Mutating a nanobody against an archaeal TrmB-domain protein

The target is an archaeal protein containing the N-terminal domain of the transcription regulator TrmB. The site lies mainly on helices and their adjoining loops, where hydrophobic side chains sit among acidic and basic ones.

Target sequence: MANPFSKNLCSPNQIEGIDLNQLVSGVLTLNELETSILFLLFDENLSALELSKLTRKHRSTIQKALSTLMGKGLIIRRKKGLKRGYHYTYASIPKGKVKEIMIRYIDEQTKCLVERIGEEL

Starting nanobody (VHH), the first lead: QVQLQESGGGLVQPGGSLRLSCAASGRISSNYYTSWFRQAPGKEREFVAVASGSGSYTFYADSVQGRFTVSRDDAKNTVYLQMNSLKPEDTAVYYCAILLLKSKDDDDLYWGQGTQVTVSA

Here is the predicted structure of the unmutated complex.
Amino acid sequence: MANPFSKNLCSPNQIEGIDLNQLVSGVLTLNELETSILFLLFDENLSALELSKLTRKHRSTIQKALSTLMGKGLIIRRKKGLKRGYHYTYASIPKGKVKEIMIRYIDEQTKCLVERIGEEL
Amino acid sequence: QVQLQESGGGLVQPGGSLRLSCAASGRISSNYYTSWFRQAPGKEREFVAVASGSGSYTFYADSVQGRFTVSRDDAKNTVYLQMNSLKPEDTAVYYCAILLLKSKDDDDLYWGQGTQVTVSA
């Protein structure tokens, strides 16, 4: 469960070892399931049932992960109509917006580190 | 309508490598997602890896991250799981699954029969 950014200060050697999934999960503070869902939604809109099938997680676990991703502004919900009802599919926001959010999170973390350095040295 | 057959399992020493294949027969759309699962004796089937529809985004269970790689060859309708640095804990029956997008049928998730991987000194 270690977040590669939580304990280690950013350095070239540590950054070289971080794959994209670890980078996204660390910066956005997402668990494994949330990160996988976000990336699966980059290619296609998917329903909670489809995500449940792909991961073998209960629908309720998937719904909780989707709620977290929506709360962080990373995905949107779309209603798909049927003759007698509807269901939801989910889509990621554009990748460029995900990038902007990640950069904002990094900037916030950097401010905290800079403030500590200024106070303690 | 889709039948999946895993192959490439076997007995290997710790630290060794195996490449599993999951060959699909029947009609496959261009839009499909793939997952790998495994089941050790007396345990529930657990997630190993999932790949997005394009294959560009893959996600691995923490226990296999950095050692296993998913790939696919659409010309052969075959999905691969490359397993390196194998450990006794990797001993299990490995299953591939394919989720078809745009399927009109109720059954859009297909499972293979499984292939045994045994890692022992």

Every structure and binding effect here is computed, not measured. Numbering runs sequentially along each chain, with no antibody scheme, and residues belong to the binder unless called the target's.

1. Is F59Y, in CDR2, favourable or unfavourable for binding? Prediction: Strongly unfavourable. F59 rests against target N21, T35 and S36, but with tyrosine the nanobody cannot be placed reliably. The only addition is a hydroxyl, which this spot apparently accommodates poorly.

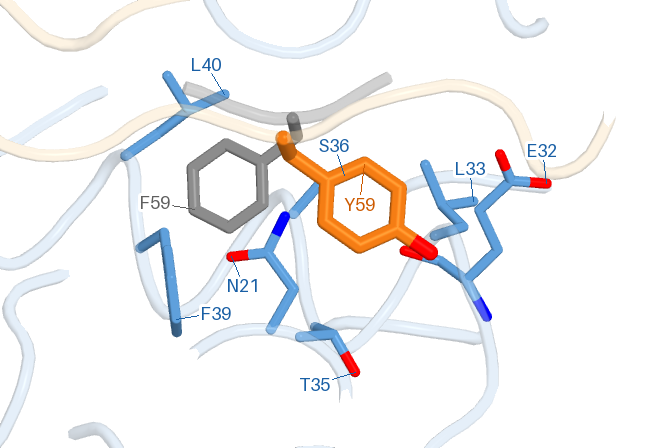
F59Y, with the old side chain in grey, the new in orange, and target residues including N21, T35 and S36 in blue. Only one of the repeated predictions is pictured each time, with dashes for its possible hydrogen bonds; the description keeps to bonds found in a majority of the models.

2. Does Y33H/S52G/Y57F do anything to binding at all? Prediction: Yes, it weakens it greatly. Y33 in CDR1 hydrogen-bonds to the backbone of target L40 and E44, while S52 and Y57 in CDR2 bond to target D43 and K95 respectively. The mutant lacks all these hydroxyls and finds no dependable pose, though no single loss can be blamed.

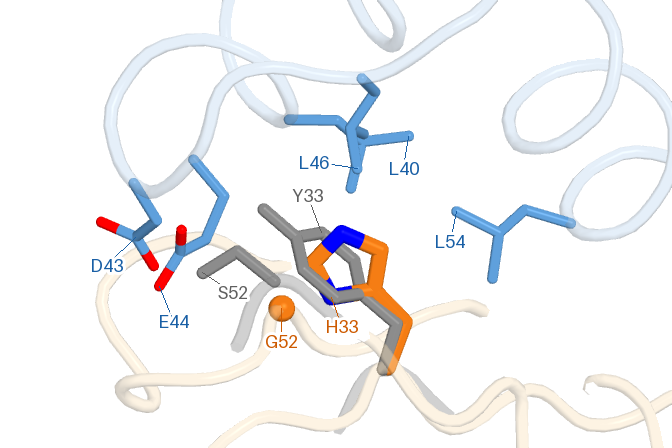
Y33H and S52G overlaid on the lead's pose, near target L40, D43 and E44.

3. Which word fits the binding of D106A, stronger or weaker? Prediction: Weaker. Neither side chain keeps a steady hold on the target from this CDR3 position. Elsewhere, V50 leaves target L54 and Y57 leaves target F39, while Q65 settles against target D19. The effect may be indirect.

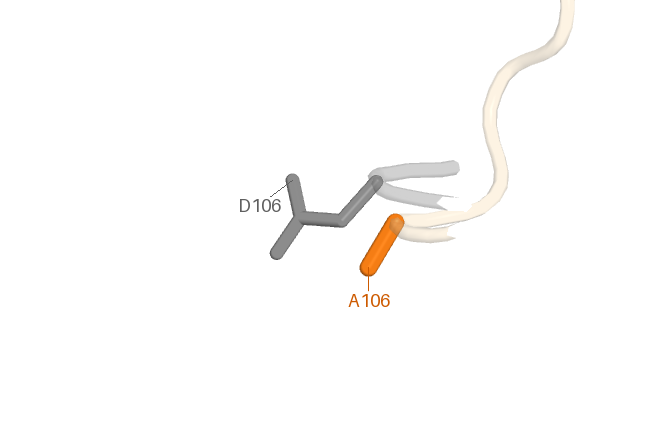
D106A, with no target residue near enough to draw.

4. Is A51P/D106L favourable or unfavourable? Prediction: Highly unfavourable. A51 in CDR2 only grazes target L40 and D106 has no stable partner, so contacts do not explain why the mutant lacks a convincing pose. Proline might distort the backbone leading into CDR2, but the leucine could also contribute.

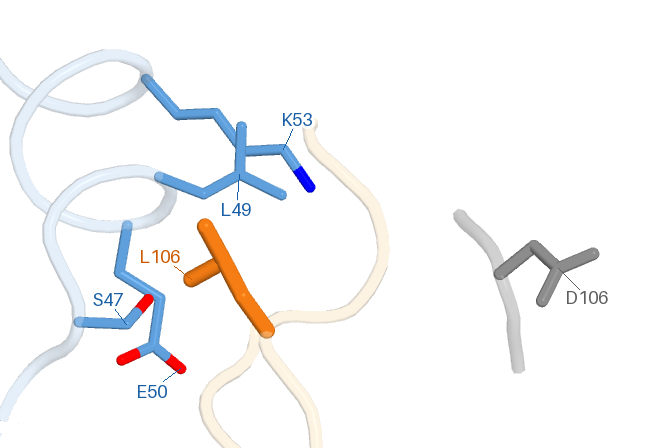
D106L overlaid on the lead's pose, near target S47, L49, E50 and K53.

5. Does Y57F/L99I affect binding? Prediction: Yes, it weakens it sharply. Y57 lies against target F39, F42 and D43 and bonds to target K95, while L99 in CDR3 covers target E50 and L54. Removing a hydroxyl and moving a branch look conservative, yet together they leave the binding mode uncertain.

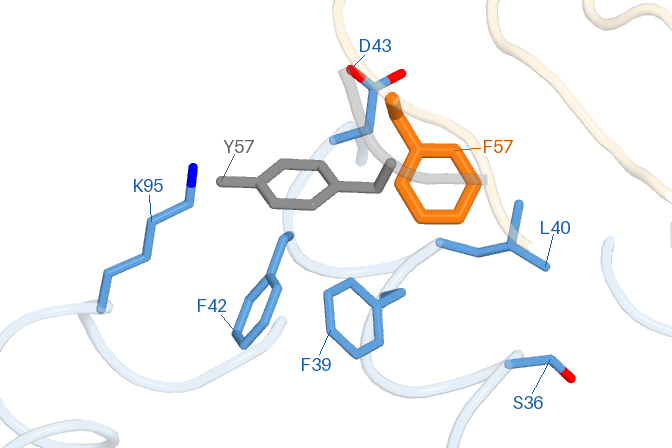
Y57F among target F39, F42, D43 and K95.

6. Is binding stronger or weaker with S54W/Y57K/L101P? Prediction: Much weaker. In the current lead, S54 in CDR2 hydrogen-bonds to target D43, Y57 supplies aromatic packing, and L101 in CDR3 touches target E44 and L46. No reliable complex emerges for the mutant. Crowding by tryptophan or loss of the tyrosine ring could be responsible.

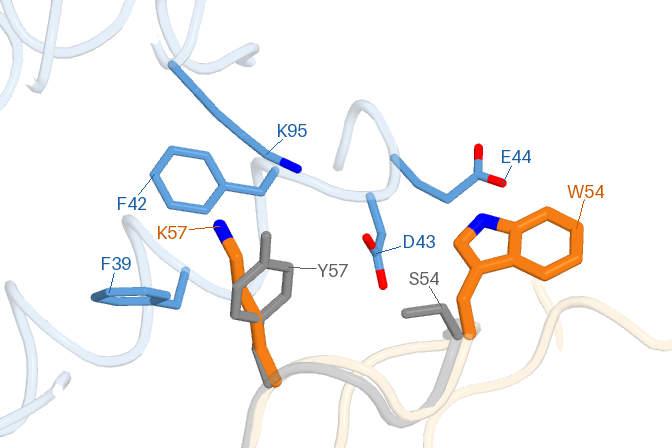
Y57K and S54W overlaid on the lead's pose, near target F39, D43 and K95.

7. Is Y57L/T58L/D108Y favourable for binding, or unfavourable? Prediction: Very unfavourable. The mutations remove the Y57 ring and the salt bridge from D108 in CDR3 to target K53, and alter T58, whose backbone bonds to target N21. The mutant has no settled placement, and the causes cannot be separated.

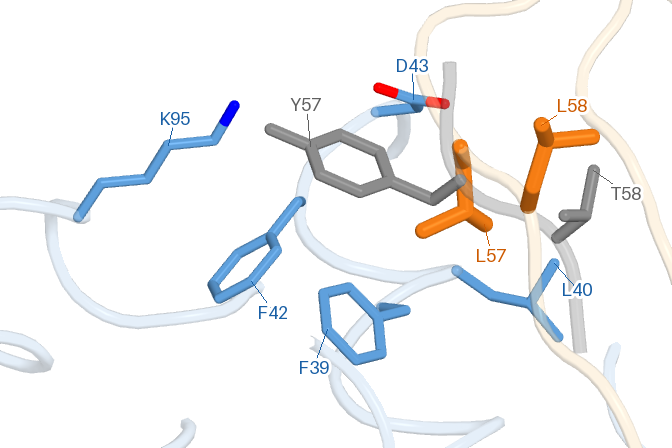
Y57L and T58L with target F39, L40, F42, D43 and K95.

8. Does Y57H/L101F make any difference to binding? Prediction: Yes, it weakens it severely. Histidine offers a smaller, more polar ring to target F39 and F42, while phenylalanine adds bulk where leucine meets target E44 and L46. Either might explain why no clear pose remains.

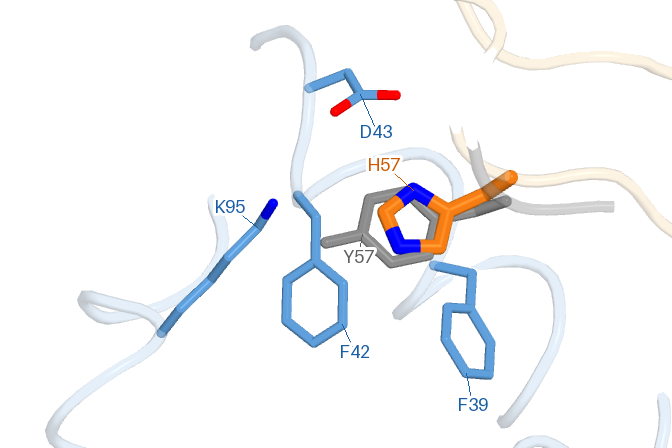
Y57H beside target F39, F42, D43 and K95.

9. Stronger or weaker: how does L101R bind? Prediction: Far weaker. Arginine might seem a match for target E44, but the leucine also leans on target L46, and the mutant cannot be docked with confidence. The position probably prefers compact, nonpolar packing to a long, charged side chain.

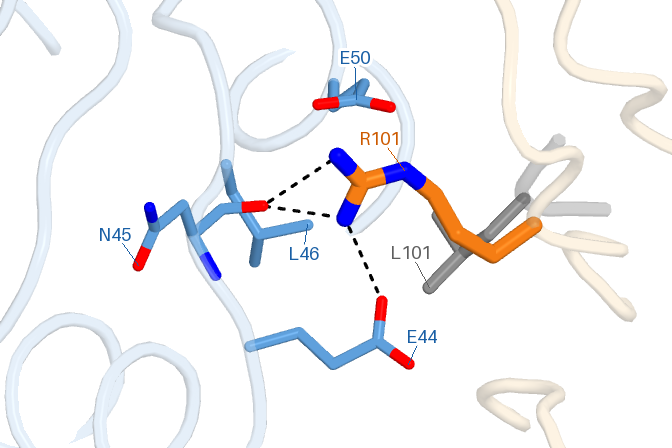
L101R near target E44, N45, L46 and E50.

10. Is the CDR3 mutant L99Y/D108N/L109E favourable or unfavourable? Prediction: Strongly unfavourable. It enlarges the residue over target E50 and L54, neutralises the salt-bridge partner of target K53, and puts a charge where L109 lies along that lysine. No trustworthy pose results, perhaps because packing and charge pairing both suffer.

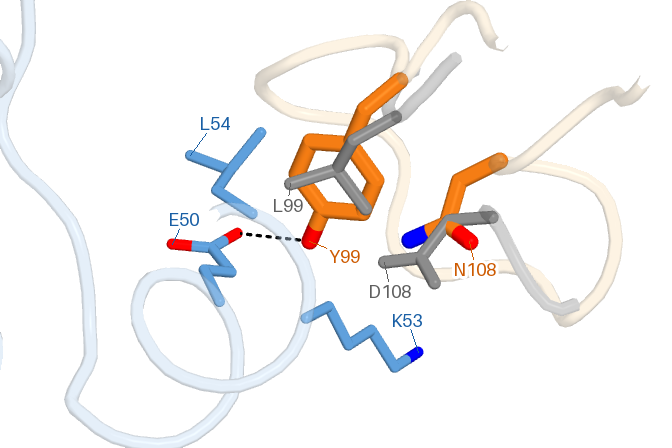
L99Y and D108N with target E50, K53 and L54.

11. Does Y33E/G53I/F59R change binding at all? Prediction: Yes, it weakens it greatly. Charges replace the rings lying against target L40 and S36, and a branched side chain appears where the G53 backbone bonds to target D43. The complex is left ill-defined, plausibly in part because glutamate would face the acidic target E44.

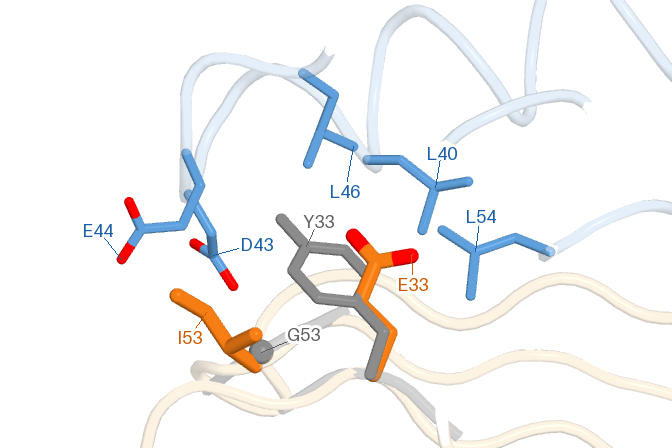
Y33E and G53I overlaid on the lead's pose, near target L40, D43 and E44.

12. Is the binding of D107G stronger or weaker? Prediction: Stronger. D107 in CDR3 has no lasting contact, whereas the glycine backbone hydrogen-bonds to target E50 and K53. Among other shifts, the K102 backbone reaches target K80. Flexibility and one less negative charge may let the loop approach target E50. This mutant becomes the current lead.

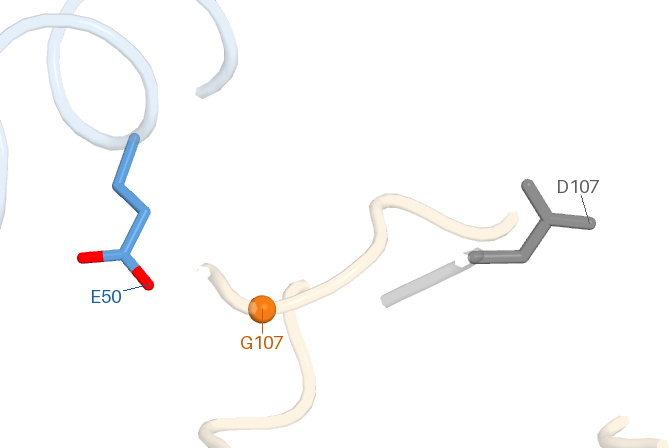
D107G beside target E50, with the old binder overlaid on the new pose.

13. Is G53P/K104E favourable or unfavourable for binding? Prediction: Favourable. Proline trades a backbone hydrogen bond to target D43 for packing against it, and S52 and Y57 close in on the same residue. Position 104 in CDR3 only brushes target K80, L82 and K83 before and after, though glutamate may suit those lysines better. Either mutation could be responsible, and both join the current lead.

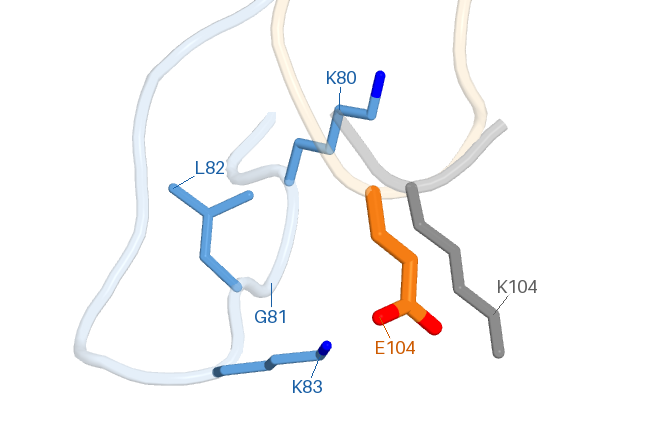
K104E near target K80, G81, L82 and K83.

14. Does S35G/S52R do anything to binding? Prediction: Yes, it weakens it sharply. Arginine replaces serine's hydrogen bond to target D43 with a salt bridge and reaches target L40 and F42, but sits near the like-charged target K95. In CDR1, position 35 loses its bond to the backbone of target L54, and Y33 its bond to that of target E44. These costs seem to outweigh the new contacts.

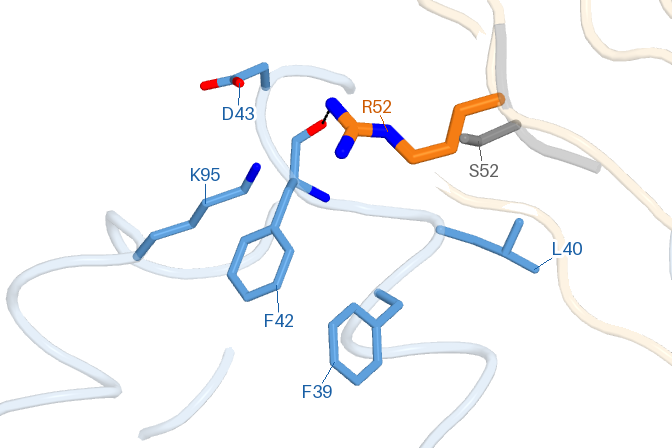
S52R among target L40, F42, D43 and K95.

15. Which describes binding with F59H/S103W, stronger or weaker? Prediction: Weaker. In the current lead, F59 nestles against target N21, S36, F39 and L40, whereas histidine meets only target E32 and S36. Position 103 in CDR3 skims target K80 either way. Lost hydrophobic contact is a plausible cause, though it is not isolated here.

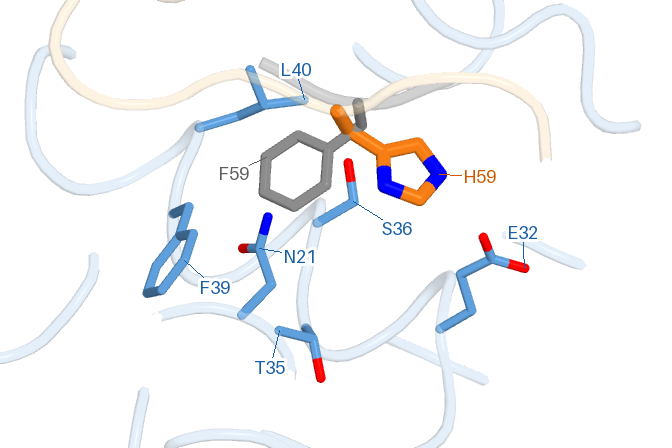
F59H with target N21, E32, S36, F39 and L40.

16. Is P53H/S54Y/E104M favourable or unfavourable? Prediction: Highly unfavourable. Large rings replace the small residues that press on and bond to target D43, and the negative charge near target K80 and K83 disappears. The mutant has no dependable pose, possibly because CDR2 becomes crowded.

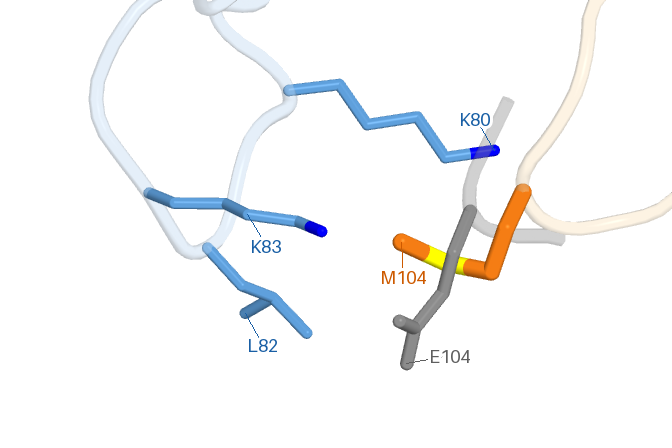
E104M near target K80, L82 and K83.

17. Does Y33I/V50P/L101S have any effect on binding? Prediction: Yes, it weakens it severely. Isoleucine touches target D43, E44 and L46 but lacks tyrosine's hydrogen bonds and its reach to target L40 and L54. Positions 50 and 101, previously seated against target L40 and E44 respectively, now only graze them, and Y57 loses its bond to target K95. The centre of the interface appears to loosen.

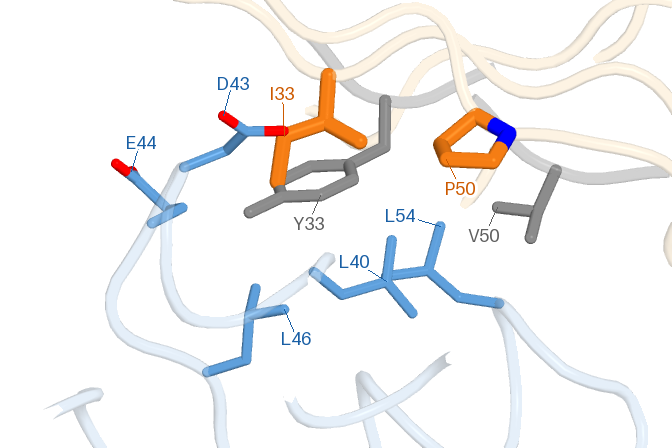
Y33I and V50P with target L40, D43, E44, L46 and L54.

18. Is binding stronger or weaker with L101P/D105E/L109Y, all in CDR3? Prediction: Stronger. Proline contacts target E44 and L46, where the current lead's leucine reaches only the former. The backbone bond from position 105 moves from target K80 to target H87, and tyrosine keeps leucine's contact with target K53. Elsewhere, Y57 gains a hydrogen bond to target S36, while S35 and R45 lose theirs to the target. Proline may help shape the loop, but its share is unknown. All three mutations are kept.

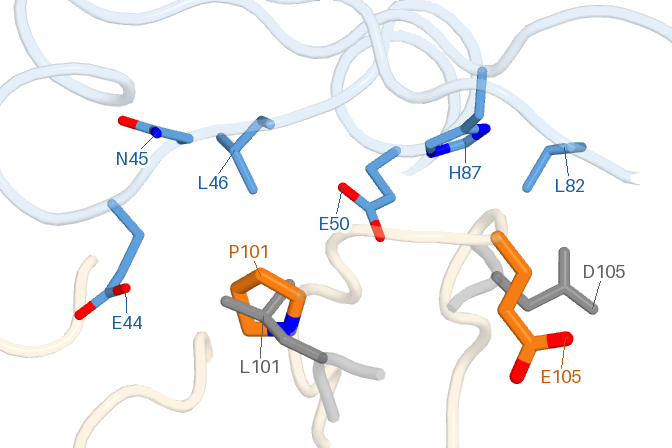
L101P and D105E with target E44, L46, L82 and H87.

The best design overall is G53P/L101P/K104E/D105E/D107G/L109Y. It is predicted to bind far better than the starting nanobody, with a confidently modelled interface.

Final sequence: QVQLQESGGGLVQPGGSLRLSCAASGRISSNYYTSWFRQAPGKEREFVAVASPSGSYTFYADSVQGRFTVSRDDAKNTVYLQMNSLKPEDTAVYYCAILLPKSEEDGDYYWGQGTQVTVSA

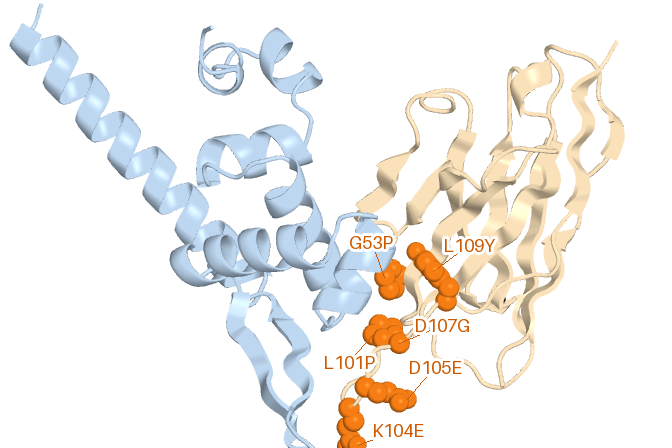
The whole final complex, with the target in pale blue, the binder in pale orange and the mutated side chains as orange spheres.

What does this target want from a binder? The predictions favour tyrosines over its hydrophobic patch: Y33 covering target L40, L46 and L54 while bonding to the target backbone, and Y57 against target S36, F39 and L40. Around target D43 they favour small residues, with S52 and S54 for hydrogen bonds and P53 for packing. They also favour keeping F59, although it is not among the final contacts.

In CDR3, the predictions favour nonpolar L99 and P101 against target L54 and L46 respectively, glycine at 107 with its backbone bonded to target E50, and aspartate at 106, which ends up bonded to target S47. Target K53 is met by the charge of D108 and the ring of Y109.

The predictions argue directly against F59Y, L101R and D106A. On the less certain evidence of combined mutations, they also discourage replacing Y33 or Y57, adding bulk at positions 52 to 54, and removing the charge at 108.